Tuning an antibody Fv against a DapH/DapD/GlmU-related protein

The starting design is an antibody Fv modelled against the loops and strands of a DapH/DapD/GlmU-related protein from the Terrabacteria group. All structures and outcomes here are computed rather than measured, so real binding may differ.

Target: KDELIFEGYTKREPVIIEDRVWIGARCIILPGVTIGKGATVGAGAVVTKDVPPYTVVAGNPAKVVKYKLGNESQNYTQEKLKI

Starting design: VH: EVQLQQSGAELVKPGASVKLSCTASGFTFTKYHVHWVKQRPEKGLEWIGRIYPGKSYAKYDPKFQDKATITADTSSNTAYLQLSSLTSEDTAVYYCAGGDSSLLEYWGQGTTLTVSS VL: DIQMTQSPASLSASVGETVTITCRASGNEPLVVAWYQQKQGKSPQLLVYNTYFLADGVPSRFSGSGSGTQYSLKINSLQPEDFGSYYCQHVYSPPYTFGGGTKLEIK

Structure prediction before any mutation:
Amino acid sequence: KDELIFEGYTKREPVIIEDRVWIGARCIILPGVTIGKGATVGAGAVVTKDVPPYTVVAGNPAKVVKYKLGNESQNYTQEKLKI
Amino acid sequence: EVQLQQSGAELVKPGASVKLSCTASGFTFTKYHVHWVKQRPEKGLEWIGRIYPGKSYAKYDPKFQDKATITADTSSNTAYLQLSSLTSEDTAVYYCAGGDSSLLEYWGQGTTLTVSS
Amino acid sequence: DIQMTQSPASLSASVGETVTITCRASGNEPLVVAWYQQKQGKSPQLLVYNTYFLADGVPSRFSGSGSGTQYSLKINSLQPEDFGSYYCQHVYSPPYTFGGGTKLEIK
């Protein structure tokens, strides 16, 4: 029951939400923003700019707080998660 | 297999317009972004803009906003880059590239444009 | 708009050496950077996405790092096939600007 996820966009400035996106409750997403594949938008975030694929954003304005591995089959041993 | 096949080399005169094409196969055209990138030897790679064909929504680097128009035809899985009012500064190789939003994961072979009188 | 200042512009190195290429961003917001390799006469190829992660098929001798305004691509134990040009790219929000490039040549 999240009335805060809505289509507040026009054909000229659509919100584009790619596959496997997870959006927390009560987020605001501005027109013209693309939320990239596999991204997570933390609850209560105000998304004013695009969200890169496979990242986690939070806050107002939303910023990247975490990086996720893409849909690859290996390479967890590459020390990618220092953050 | 994902492929981006670009149109052939173009030789055009200053002041004309040209329309370059990029035909995609091996992925769902309406669910990825297609980007256009310009390359001149002295300038390296320059991002021109991108389109999301599923919504016909294009964004541009401001410095190309009056030069380039990016469109797509979802029935032929083809993206286009139109360049207007051509000058010698437009002589370059133009690449299309595709992927999830900001990822330029797959690249076409490039189209050489020569603007010469 | 974010400008990416890449250095060095060119670099000579021997096989077996370790080299580091850097990009400095002009903005002060969180950034996400990609790195590309372009061999002579070929299209660019993605090496690193989301600053840290190798694209499929990229050898582990490559690594990406950075935070804030400074980002790096490191190539350990340079191999003959690594010569070519390298570009960083800001990929957080359009425009997705590239650095000026680094030409890596064999010494």

Numbering runs sequentially along each chain, without an antibody scheme. VH lays CDR-H2 over target E13, P14, I16 and G32, and sets CDR-H3 beside target E18 and K37. VL covers target P52, V64 and Y67, and both chains reach target D50. Each round makes substitutions in the parent, meaning the best design so far.

1. VH F29 in CDR-H1 has no steady target contact, while VL Y52 in CDR-L2 rests on target Y67 and I83. Is VH F29I + VL Y52F a gain or a loss for predicted binding? Result: Seemingly a wash, and the parent stays. VH I29 finds no lasting contact either, and VL F52 keeps target Y67, suggesting that the tyrosine hydroxyl is dispensable.

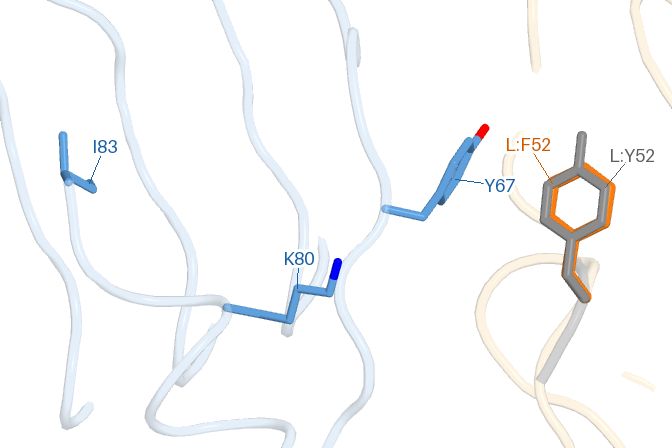
VL Y52F beside target Y67, K80 and I83, with the old side chain gray, the new one orange and target residues blue. Dashes in these pictures mark polar contacts in a single prediction; the text counts only contacts that most of the models share.

2. VL L31 in CDR-L1 hydrogen bonds through its backbone to target Y67. How does VL L31T compare with the parent in predicted affinity? Result: It outperforms the parent and is carried forward. The smaller, more polar threonine has no steady target contact, so the contacts do not explain the gain.

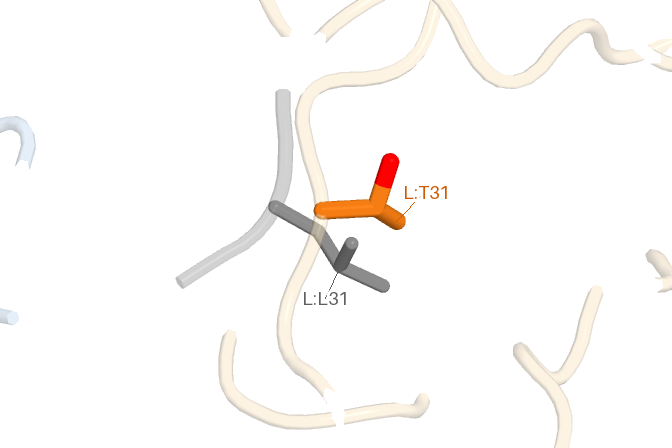
VL L31T, with no target residue near enough to draw.

3. VH Y57 in CDR-H2 lies across target E13, P14, I16 and G32. How does VH Y57L change modelled affinity? Result: It probably lowers it, so tyrosine stays. Leucine reaches only target P14 and I16, and VH K55 loses target P14. A branched side chain seems to cover this patch less well than a broad ring.

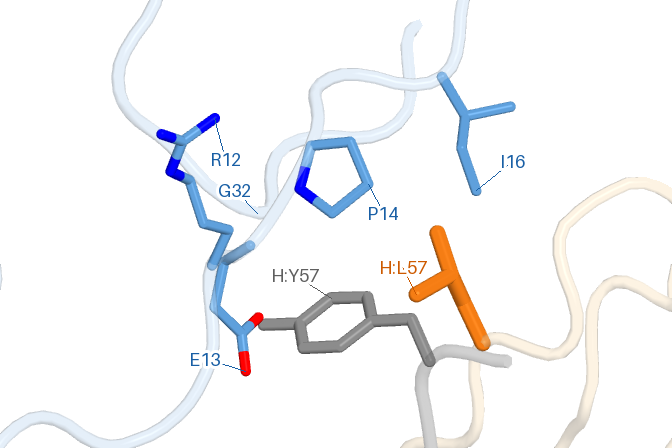
VH Y57L with target R12, E13, P14, I16 and G32.

4. VH D100 in CDR-H3 touches target K37 and P53 and sits near the like charge of target E18. Is VH D100E a gain or a loss for predicted binding? Result: Seemingly a gain, and it joins VL L31T in the parent. Glutamate forms a salt bridge with target K37, although VH Y57 loses target I16. The extra methylene likely lets the same charge reach a positive partner.

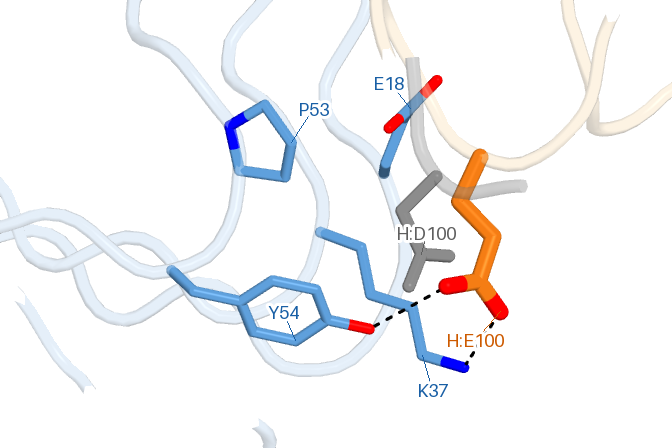
VH D100E with target E18, K37, P53 and Y54.

5. VH Y57 now covers target E13, P14 and G32, and nearby VH K59 hydrogen bonds to that glycine's backbone. How does VH Y57E + K59R compare with the parent in predicted affinity? Result: It falls far short and is dropped. The complex cannot be placed reliably, leaving no contacts to interpret. An acid near target E13 may be unfavorable, but the two substitutions' effects cannot be separated.

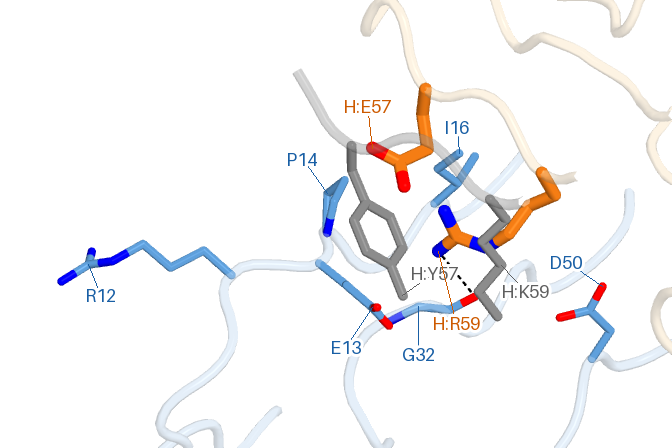
VH Y57E + K59R with target R12, E13, P14, I16, G32 and D50.

6. VH Y52 in CDR-H2 leans against target I16. How does VH Y52Q change modelled affinity? Result: It probably lowers it sharply, and the parent stands. Glutamine still meets target I16, but VH K55 shifts from target P14 to I16, VH Y57 loses target G32, and VH S101 loses its hydrogen bond to target E18. The ring may help seat both CDR-H2 and CDR-H3.

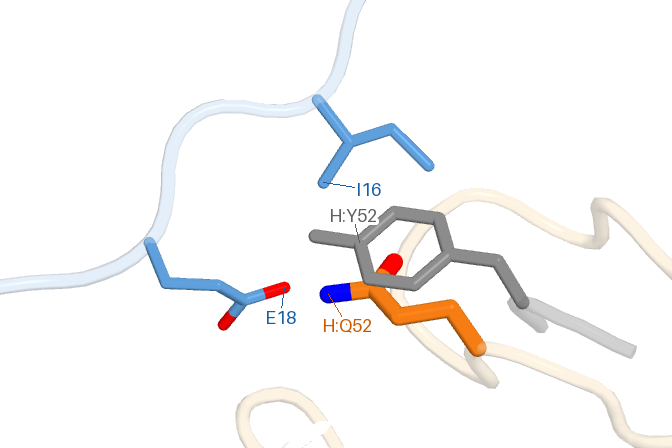
VH Y52Q with target I16 and E18.

7. VL T31 has no steady target contact, and VL Y52 touches target Y67 and L81. Is VL T31L + Y52F a gain or a loss for predicted binding? Result: Seemingly a large loss, so neither is kept. The restored leucine only grazes target Y67, phenylalanine meets target Y67, L81 and I83, and VH Y57 regains target I16. These contacts do not explain the drop, though rounds 1 and 2 cast suspicion on the leucine.

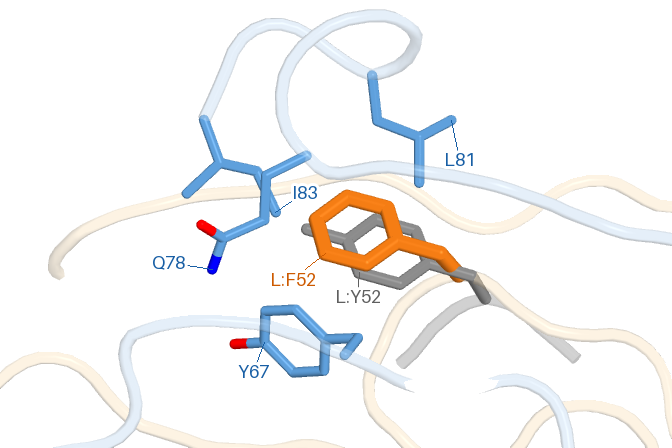
VL Y52F with target Y67, Q78, L81 and I83.

8. VH Y57 spans target E13, P14 and G32. How does VH Y57K compare with the parent in predicted affinity? Result: It falls far short and is discarded. No dependable binding geometry emerges. Lysine could in principle pair with target E13, but a flexible, charged chain is probably a poor replacement for a flat packing surface.

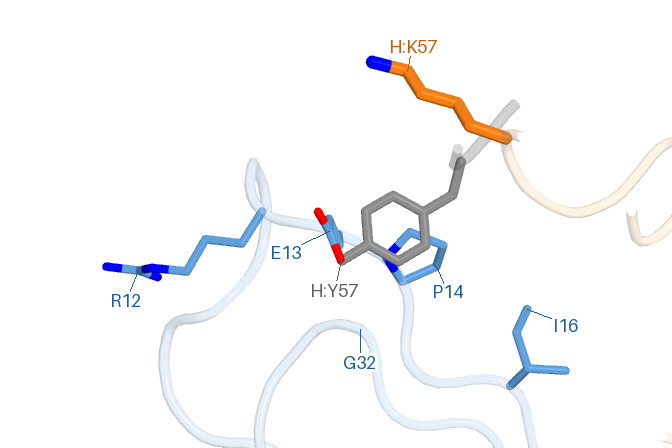
VH Y57K with target R12, E13, P14, I16 and G32.

9. VH K55 in CDR-H2 rests on target P14. How does VH K55Y change modelled affinity? Result: It probably leaves it about unchanged, so lysine stays. Tyrosine touches both target P14 and I16 without evident benefit, which suggests that extra packing here counts for little.

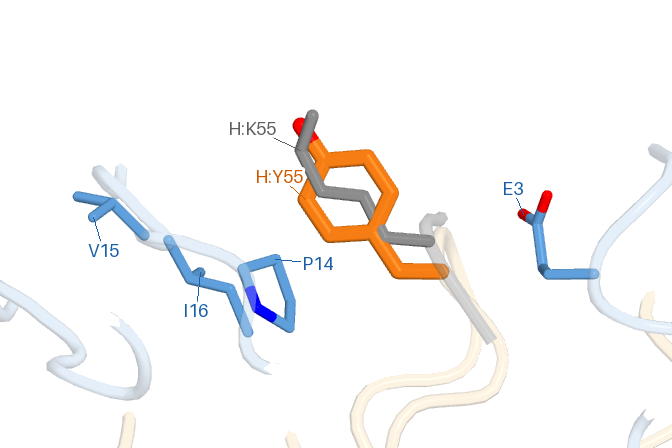
VH K55Y with target E3, P14, V15 and I16.

10. VL Y92 in CDR-L3 sits against target P52 and V64. Is VL Y92T a gain or a loss for predicted binding? Result: Seemingly a loss, and tyrosine is retained. Threonine merely brushes target D50 and P52. It appears too short to cover the nonpolar patch that extends to target V64.

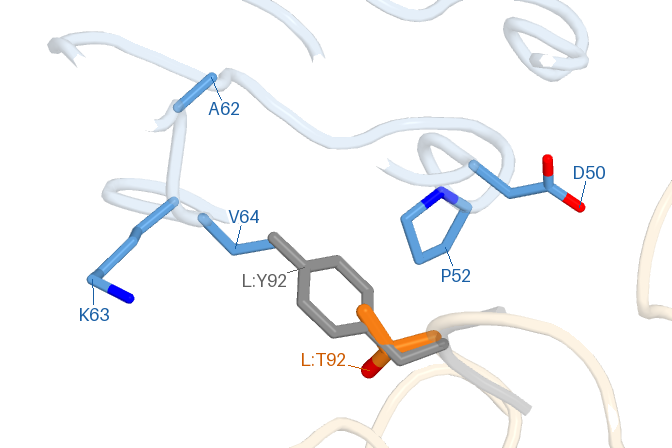
VL Y92T with target D50, P52, A62, K63 and V64.

11. VH R50 in CDR-H2 hydrogen bonds to target T34 and forms a salt bridge with target D50. How does VH R50K compare with the parent in predicted affinity? Result: It falls far short, so arginine stays. Lysine keeps the salt bridge but loses the hydrogen bond, while VL Y52 and F53 lose target L81 and Y76, respectively. Charge alone seems insufficient where arginine's forked guanidinium can serve two partners.

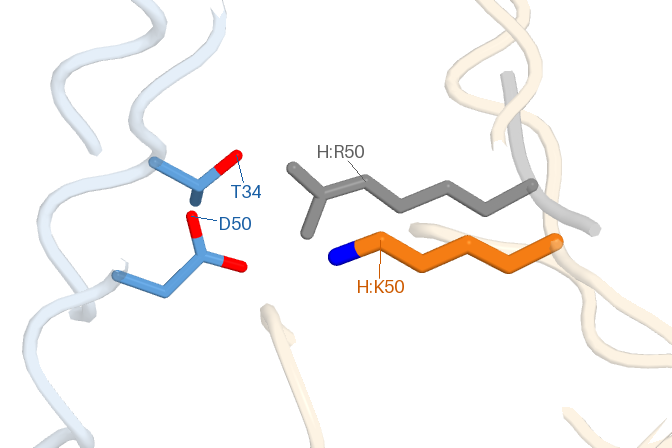
VH R50K with target T34 and D50.

12. VL Y52 contacts target Y67 and L81. How does VL Y52F alone change modelled affinity? Result: It probably makes little difference, and the parent stays. Phenylalanine loses target L81 but holds target Y67, so the ring appears sufficient. This points to VL T31L, alone or through the pairing, as the source of the loss in round 7.

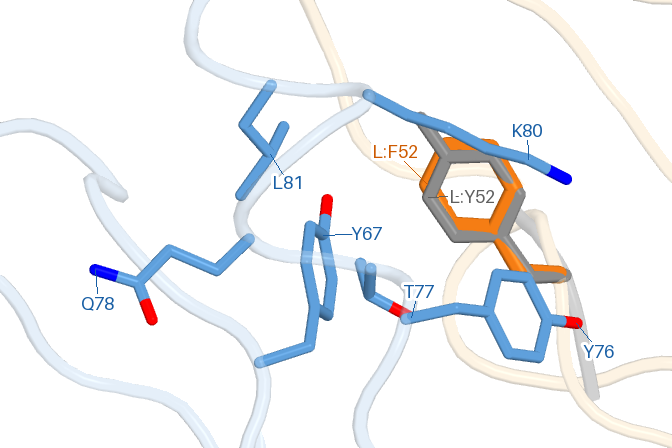
VL Y52F with target Y67, Y76, T77, Q78, K80 and L81.

13. VH S101 in CDR-H3 hydrogen bonds through its backbone to target E18. Is VH S101D a gain or a loss for predicted binding? Result: Seemingly a large loss, so serine remains. Aspartate lies against target K37 and Y54, the hydrogen bond is gone, and CDR-L2 loses target L81 and Y76. Another acid beside VH E100 and target E18 may push the loop out of place.

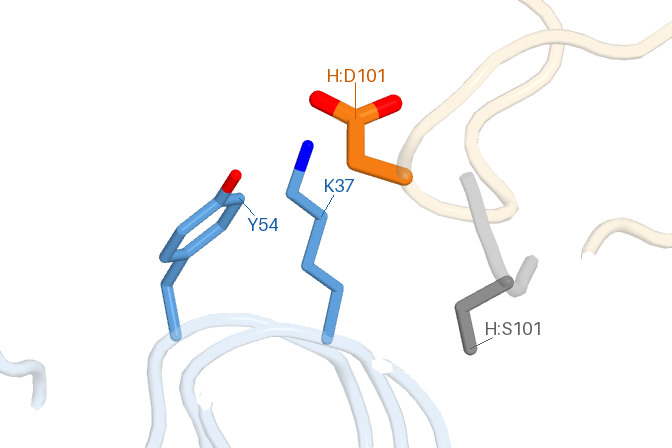
VH S101D with target K37 and Y54, the old binder laid onto the new pose.

14. VL Y52 sets its ring against target Y67 and L81. How does VL Y52L compare with the parent in predicted affinity? Result: It falls far short and is not kept. Leucine retains only target Y67, and VL F53 loses target Y76. Phenylalanine tolerates the same losses in round 12, so the difference may lie in how a flat aromatic ring fits against target Y67.

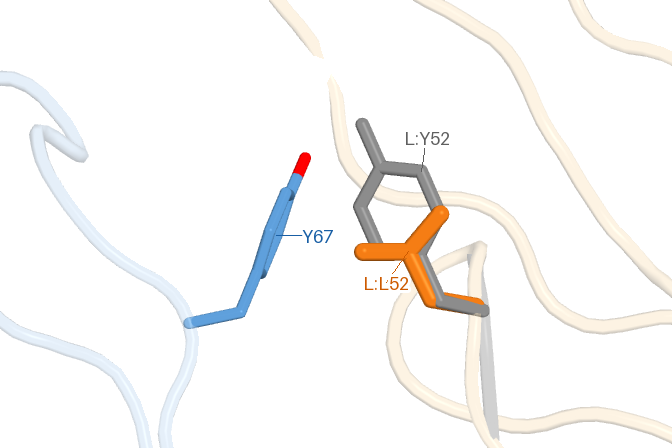
VL Y52L with target Y67, the old binder laid onto the new pose.

15. VH Y57 covers target E13, P14 and G32, while VL V32 in CDR-L1 skims target P52, V64 and Y67. How does VH Y57M + VL V32M change modelled affinity? Result: It probably lowers it sharply, and both are dropped. VH M57 trades target E13 for I16. VL M32 presses closer to the valine's neighbors, and VL Y92 leaves target P52 and hydrogen bonds to the target V64 backbone. Losing the VH ring fits earlier rounds, but crowding in VL could also contribute.

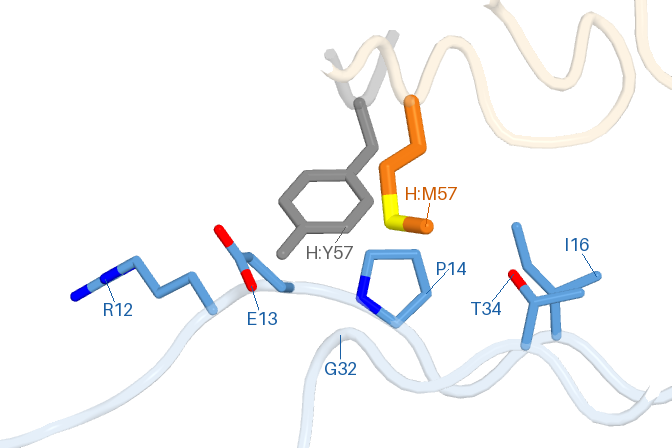
VH Y57M with target R12, E13, P14, I16, G32 and T34.

16. VL P30 in CDR-L1 makes no lasting target contact, and VL S93 in CDR-L3 touches target K49. Is VL P30E + S93G a gain or a loss for predicted binding? Result: Seemingly a gain, and both enter the parent. VL E30 has no steady partner, and VL G93 only grazes target K49 and D50. However, VL Y92 now rests on both of those residues, and VH K59 settles against target G32. Freer loops may let the tyrosine fit better, though neither substitution can be credited alone.

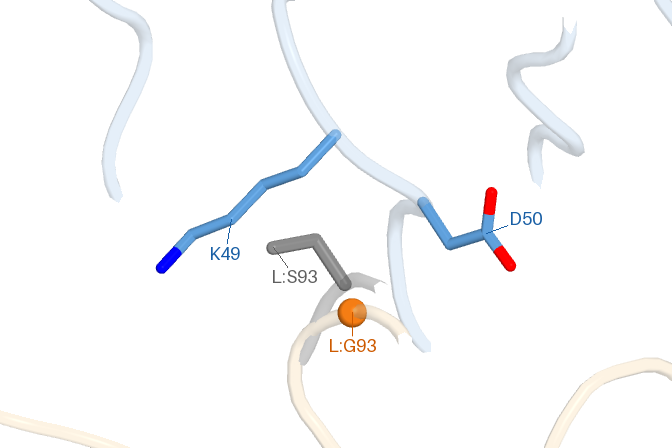
VL S93G with target K49 and D50.

The best design overall carries VH D100E and VL P30E + L31T + S93G. It is predicted to bind far better than the start, and its interface is modelled with confidence.

Final design: VH: EVQLQQSGAELVKPGASVKLSCTASGFTFTKYHVHWVKQRPEKGLEWIGRIYPGKSYAKYDPKFQDKATITADTSSNTAYLQLSSLTSEDTAVYYCAGGESSLLEYWGQGTTLTVSS VL: DIQMTQSPASLSASVGETVTITCRASGNEETVVAWYQQKQGKSPQLLVYNTYFLADGVPSRFSGSGSGTQYSLKINSLQPEDFGSYYCQHVYGPPYTFGGGTKLEIK

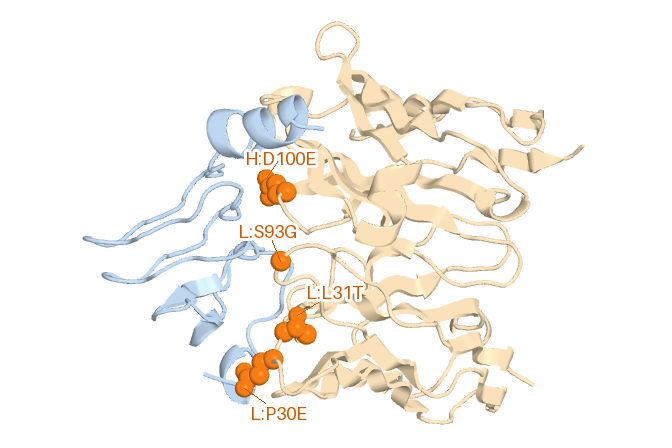
The final complex, with the target pale blue, the binder pale orange and side chains that differ from the start as orange spheres.

So what does this target want from a binder? The predictions favor aromatic rings at the main packing sites: VH Y57 over target R12 to P14 and G32, VH Y52 on target I16, VL Y92 across target P52 and V64, and tyrosine or phenylalanine at VL 52 against target Y67. Among polar contacts, they favor arginine at VH 50 for target D50, glutamate at VH 100 for target K37, and serine at VH 101, whose backbone bonds to target E18.

Around that core, they prefer threonine to leucine at VL 31, favor VL E30 and G93 as a pair, and accept lysine or tyrosine at VH 55. They argue against trading the key rings for aliphatic, polar or charged side chains, treating lysine as equivalent to arginine at VH 50, or adding an acid at VH 101.